# Fitting a Minibinder to the FdxN Element Excision Controlling Factor Protein

The surface that this 77-residue minibinder covers on the cyanobacterial FdxN element excision controlling factor protein spans strands, loops and helices, and mixes charged side chains with nonpolar ones. All structures and changes in binding described here come from computation, not measurement.

Target sequence: MDRVSEYRQIICQFLKDFSKDDPDARLIFDKERDRYLVLHSGWRNDYRFYGCAIHLDLIDGKVWIQQNSTEVMVDRDLEKLGVSPKDIILGFRSPEVRERLAALR

Starting binder: NSEDSARDIAEIAKIIEENVKDPRLLPVLMRLVKIIAYDPKKAKEALKRLREIVEHISVSDETALELVKLIVRLEKN

Modelled complex:
Amino acid sequence: MDRVSEYRQIICQFLKDFSKDDPDARLIFDKERDRYLVLHSGWRNDYRFYGCAIHLDLIDGKVWIQQNSTEVMVDRDLEKLGVSPKDIILGFRSPEVRERLAALR
Amino acid sequence: NSEDSARDIAEIAKIIEENVKDPRLLPVLMRLVKIIAYDPKKAKEALKRLREIVEHISVSDETALELVKLIVRLEKN
């Protein structure tokens, strides 16, 4: 199995596991364009909640984390599942700011 | 000093409440802020956890930098 096919399997399994037993989770897999999302759609008492919890794109052999509104360390979990760290991109964070955050350490 | 730390903690809470709208994530972050403010024995671990989450969630670049700056300042105290 090539790397891209392996990454697809990892992404789909990760999102299925993340959303397992969650009646408010809506999995959206567009395998033609390699776009993978979990939406949260439901109610908190009187408050309507609708939003993207996690959005992953597979682009040119790299996994782009485009959205993470959860406390899950998505990049760390993908790495544990077999995605090379060099192939994981925080798509919502500019490269300049990634370096500035690292320098604050 | 403890007055500077209290101001920084309050500012972190304000920024989080203004920028984190997800109803599952917001309580997690506010719980960590409360530990940092009121539980000295757990504050260091809670600061580390808060920084990890802030760096890996989809808040704006400006919000991420602002929060991490405040967290790092608290870690040095």
């Amino acid at each position: 199995m090539d790397r891209v096919s392996e990454y697809r399997q990892i992404i789909c399994q990760f999102l299925k596991d993340f959303s397992k037993d969650d009646p408010d989770a809506r999995l959206i897999f567009d395998k033609e364009r390699d776009r993978y999302l979990v939406l949260h759609s439901g109610w908190r008492n009187d408050y309507r909640f609708y939003g993207c919890a996690i959005h992953l794109d597979l682009i040119d052999g790299k996994v782009w984390i485009q959205q993470n509104s959860t406390e899950v360390m998505v990049d760390r979990d993908l790495e544990k599942l077999g995605v090379s760290p060099k192939d994981i991109i925080l798509g919502f964070r500019s490269p300049e700011v990634r370096e500035r955050l690292a320098a604050l350490r | 000093n403890s007055e500077d730390s209290a101001r920084d903690i309050a500012e972190i809470a304000k920024i989080i409440e203004e920028n984190v709208k997800d109803p599952r994530l917001l309580p997690v972050l506010m719980r960590l802020v409360k530990i940092i403010a009121y539980d000295p024995k757990k504050a260091k671990e809670a600061l580390k956890r808060l920084r990890e989450i802030v760096e890996h969630i989809s808040v704006s670049d400006e919000t991420a930098l602002e929060l991490v700056k405040l967290i790092v300042r608290l870690e040095k105290n």

Each mutant is built on and compared with the template, the best design so far.

## Helix 4 and the target's R93

The first mutant carries A64Y in binder helix 4, where alanine only grazes target R93 and L101. The predicted effect is negative. Tyrosine rests against target R93 and V97, but R93 loses its bonds to binder D61 and the S60 backbone while gaining one to the V54 backbone. The ring probably disturbs a well-placed arginine.

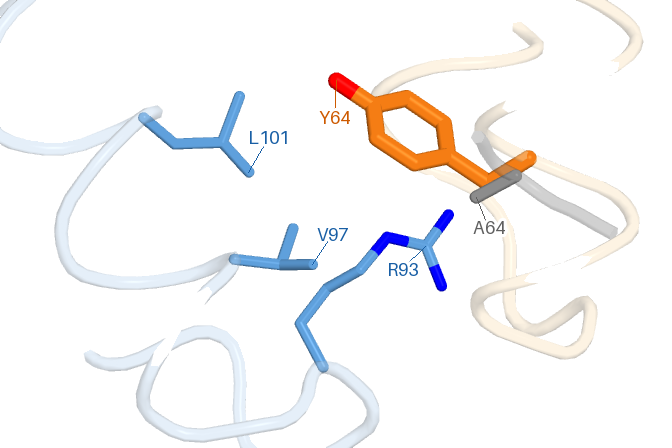
A64Y, with the old side chain gray, the new one orange, and target R93, V97 and L101 blue. In every panel, a dashed line is a polar contact in that particular model; some don't hold up in repeat predictions, and the text doesn't count them.

## The start of helix 2

R24D replaces an arginine that forms salt bridges with target D22 and D24, packs against and hydrogen-bonds to H40, and lies near R44. Predicted binding suffers. The aspartate pairs with target R44 but sits close to target D22, so the new attraction apparently cannot repay the lost bridges and added repulsion.

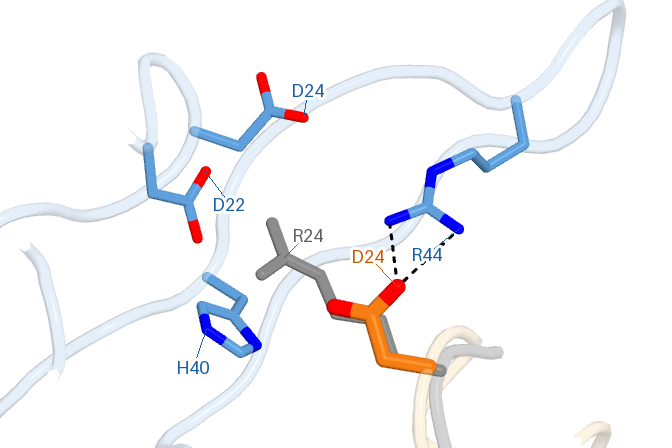
R24D beside target D22, D24, H40 and R44.

R24E puts a longer acid in place of the same arginine. Again the predicted effect is negative. Glutamate lies near target D22 without pairing with R44, suggesting that negative charge suits this position poorly at either length.

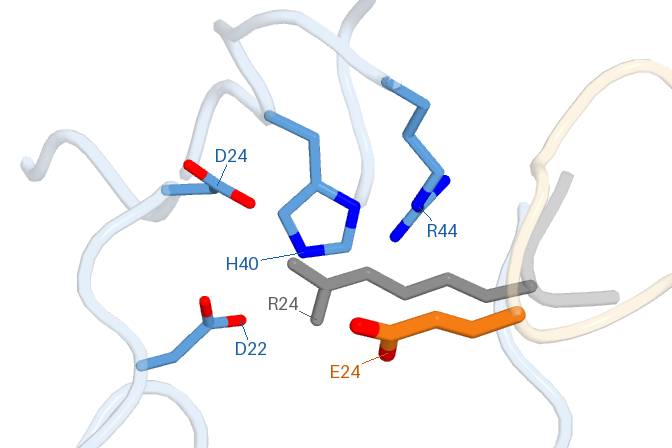
R24E beside target D22, D24, H40 and R44.

One position earlier, P23E replaces a proline lying against target R44 and F49. The predicted effect is strongly positive, and this mutant becomes the template. Glutamate keeps the F49 contact and forms a salt bridge with R44, the likely source of the gain. Binder R24 retains its bridge to target D22, though it loses D24.

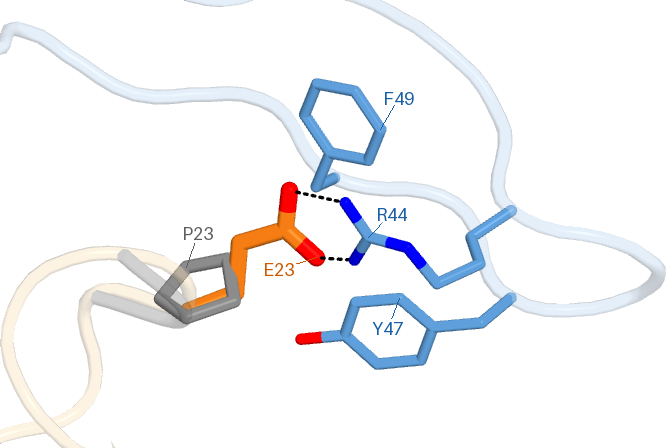
P23E with target R44, Y47 and F49.

R24L removes the arginine that now engages target D22 and H40. The result is a large negative effect on predicted binding. Leucine still touches H40 but offers neither salt bridge nor hydrogen bond, so packing alone seems insufficient.

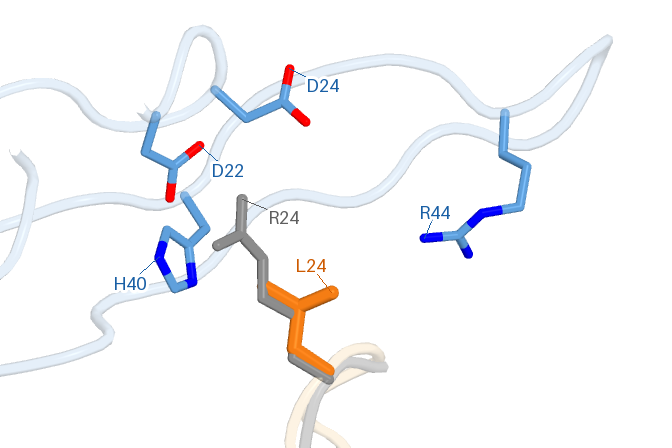
R24L near target D22, D24, H40 and R44.

## Helix 3 and the contacts flanking it

In binder helix 3, E52D shortens an acid that lies against target M73 and pairs with R76. The predicted effect is neutral, and the template keeps glutamate. Aspartate makes both contacts, so the extra length appears unnecessary.

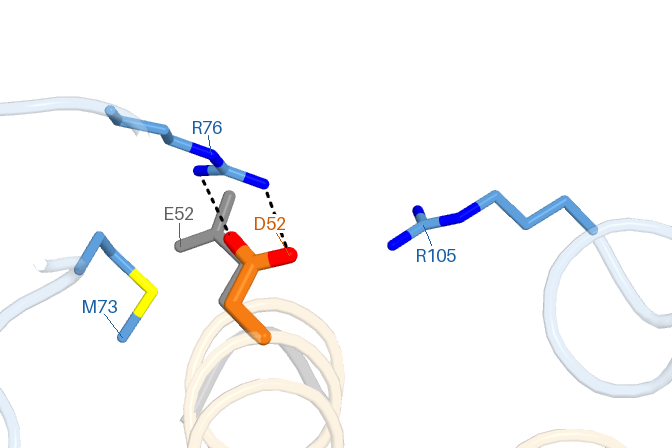
E52D with target M73, R76 and R105.

Its neighbor, binder I53, touches target E71 and M73. With I53M, predicted binding is essentially unchanged, and the substitution is not kept. Methionine reaches the same partners and presumably serves as similar nonpolar filling, although binder E52 loses touch with M73.

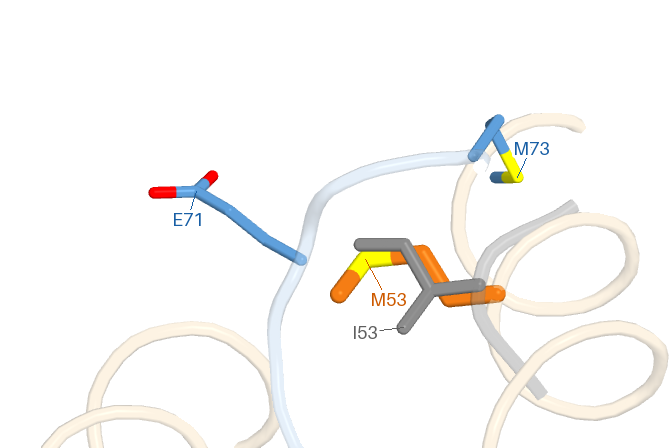
I53M against target E71 and M73.

Back in helix 2, R24W puts an aromatic ring where arginine meets target D22 and H40. The predicted effect is strongly negative. Tryptophan lies against target H40 and F49 but lacks the salt bridge. Acidic, aliphatic and aromatic replacements all fall short, which points to a need for arginine's charge and polar contacts.

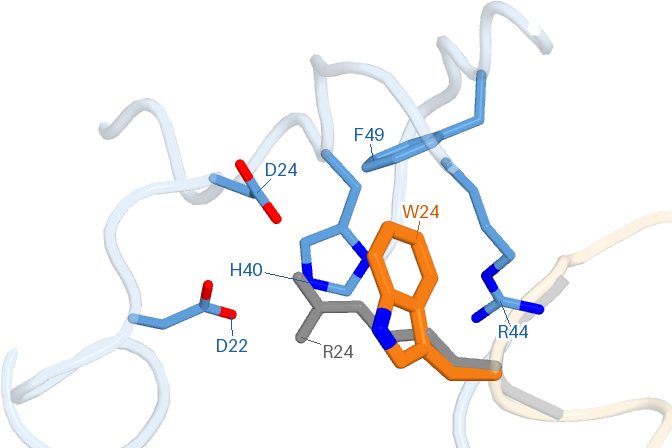
R24W among target D22, D24, H40, R44 and F49.

S58N alters the loop after helix 3, where serine nestles against target Q67 and F92 and hydrogen-bonds to the N68 backbone through both side chain and backbone. The predicted effect is negligible, so serine stays. Asparagine redirects the side-chain bond to Q67 while preserving the packing and backbone pairing, apparently an even trade.

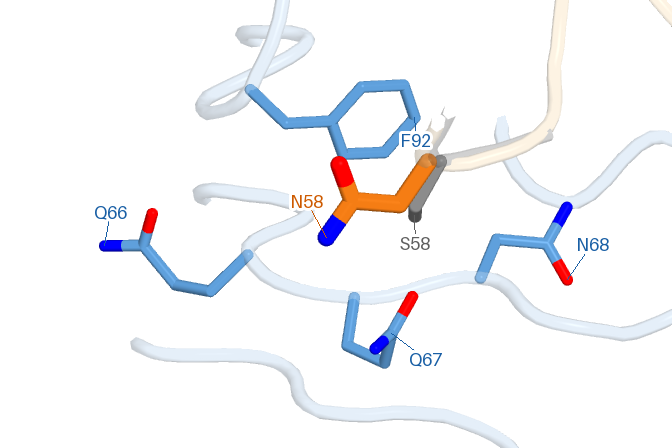
S58N with target Q66, Q67, N68 and F92.

D22N/H56F/K69M changes three sites. Binder D22 touches target S69, and binder K69 grazes target L104. Binder H56 rests on target M73 and hydrogen-bonds to D75 and, through its backbone, N68. Together the substitutions have a strongly negative predicted effect. The complex cannot be modelled reliably, so the new contacts are unknown. Phenylalanine's inability to bond with D75 may matter, but no single substitution can be blamed.

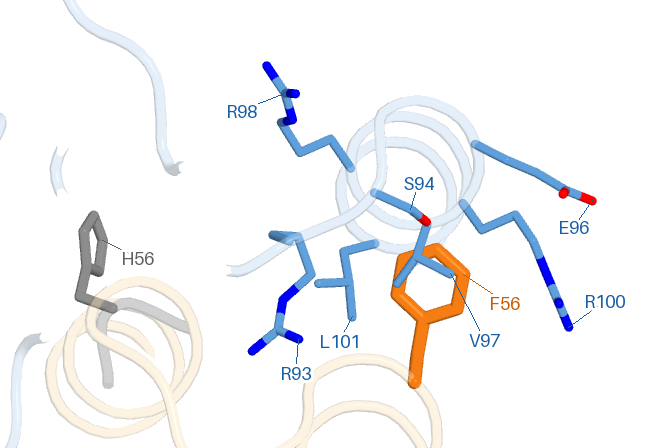
H56F, with the mutant laid onto the earlier design's pose and target residues including R93, V97, R100 and L101 drawn.

E52P places proline at the position that contacts target M73 and R76. Predicted binding falls sharply, and no dependable binding arrangement emerges. Proline lacks the backbone hydrogen that helical bonding requires, so it may distort helix 3.

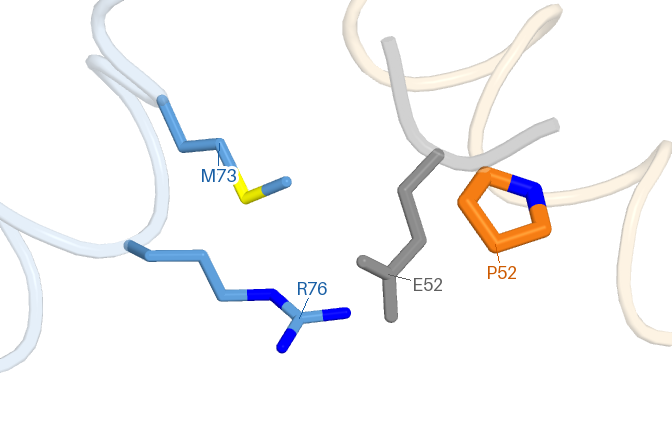
E52P with target M73 and R76.

R51L/I53T/H56N reworks helix 3, where R51 lies against the like-charged target R105, I53 against target E71 and M73, and H56 against target N68, M73 and D75. The predicted effect is large and negative. The binder's placement is too uncertain for contacts to explain the loss, and the three contributions cannot be separated.

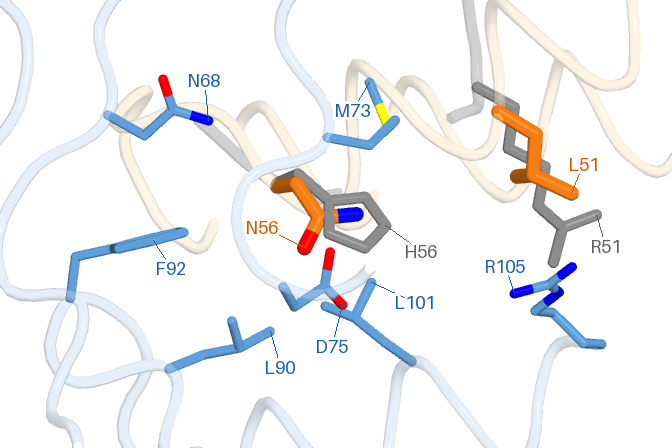
H56N and R51L with target residues including N68, M73, D75, L101 and R105.

E52L removes the charge that pairs with target R76 beside M73. Its predicted effect is neutral, and the template stands. Leucine keeps the M73 contact without the salt bridge. That bridge thus seems dispensable, which supports backbone distortion as the reason for proline's cost.

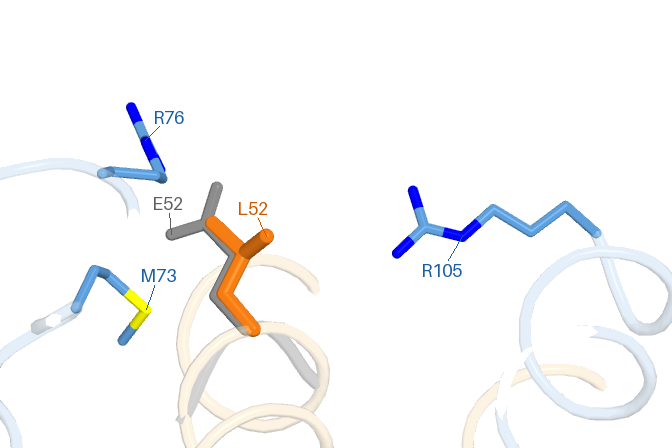
E52L with target M73, R76 and R105.

L25V/R49Y/R51M spans helices 2 and 3. Binder L25 covers target S69, T70 and E71, binder R49 hydrogen-bonds to the E71 backbone, and binder R51 touches target R105. A strongly negative effect is predicted. Valine reaches only T70, tyrosine settles on target M73, and methionine finds no lasting partner. Binder D22 and I53 also lose S69 and E71, respectively. Thinner coverage of this target loop is a plausible cause, though no substitution is tested alone.

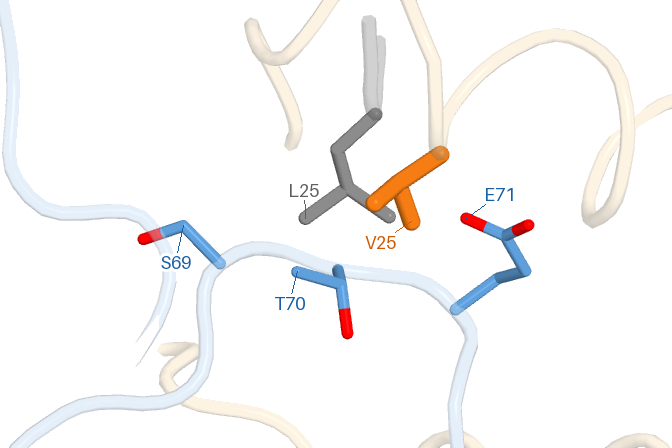
L25V beside target S69, T70 and E71.

H56R replaces the histidine that touches target M73 and hydrogen-bonds to N68 and D75. The predicted effect is positive, making this mutant the template. Arginine preserves the M73 contact and backbone bond to N68, and now lies along D75 in a salt bridge. That pairing probably outweighs repulsion from nearby target R76.

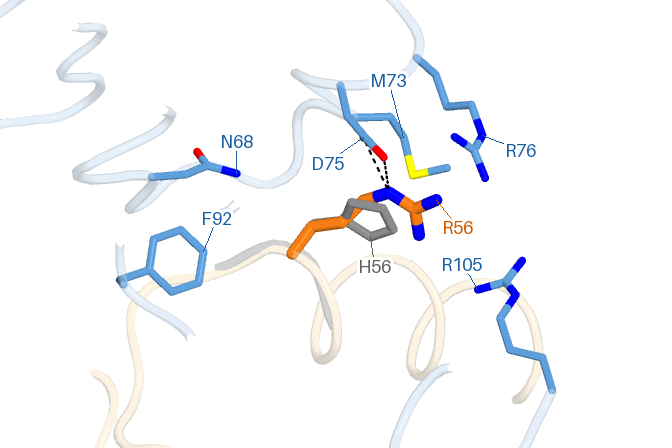
H56R among target N68, M73, D75, R76, F92 and R105.

## The periphery and the loop before helix 4

E17R/P27K/K69E changes two binder residues with no persistent target contact, E17 and P27, along with K69, which sits near the like-charged target R100. The combined predicted effect is positive, and all three enter the template. R17 and K27 remain unengaged, while E69 only brushes target R100 and L104. Binder R24 regains its bridge to target D24, and binder E23 loses contact with target F49. Relief of repulsion at R100 could contribute, but the gain belongs to the set.

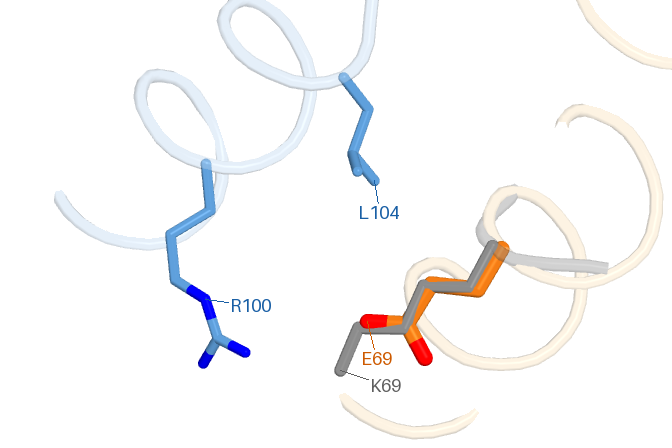
K69E near target R100 and L104.

V59W enlarges a binder loop residue whose backbone hydrogen-bonds to target R93. Here the predicted effect is negative, so valine stays. The backbone bond survives, binder S58 gains packing against target N68, and binder D22 loses target S69. These shifts do not clearly explain the result.

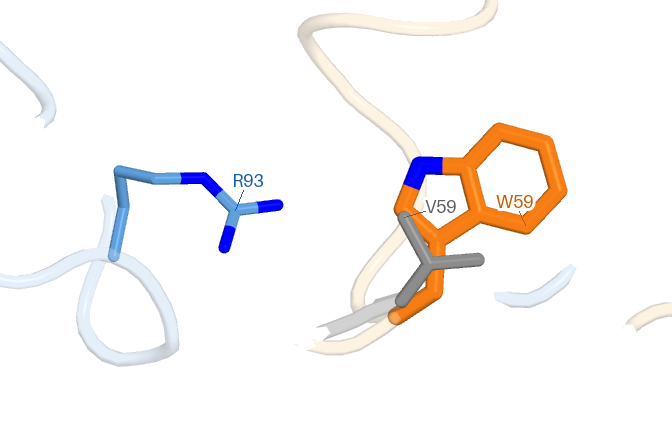
V59W beside target R93.

## The whole interface

The best design carries E17R/P23E/P27K/H56R/K69E and is predicted to bind far better than the starting binder, with a confidently modelled interface.

Final binder: NSEDSARDIAEIAKIIRENVKDERLLKVLMRLVKIIAYDPKKAKEALKRLREIVERISVSDETALELVELIVRLEKN

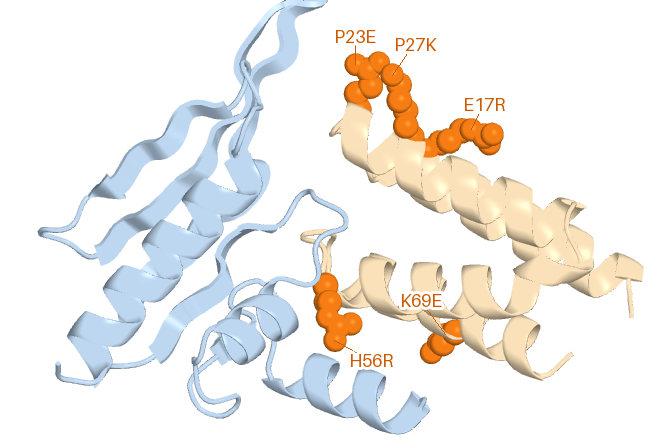
The final complex, with the target pale blue, the binder pale orange, and side chains that differ from the start as orange spheres.

The predictions favor charges matched to their local partners: an acid at binder position 23 for target R44, arginine at 24 for target D22 and D24, and arginine at 56 for target D75. Position 52 accepts either acid or leucine, 53 accepts isoleucine or methionine, and 58 accepts serine or asparagine.

The favored model also keeps nonpolar binder L25, V28 and I53 on the target's S69–E71 loop, and binder L65 and V68 on the target helix bearing V97, L101 and L104. The backbone of binder residues 56–59 bonds to target N68 and R93, while binder E55 and D61 pair with target R105 and R93. Most of these contacts are not tested individually.

The predictions argue against acidic or hydrophobic residues at binder position 24, proline at 52, and bulky aromatic rings at 59 and 64.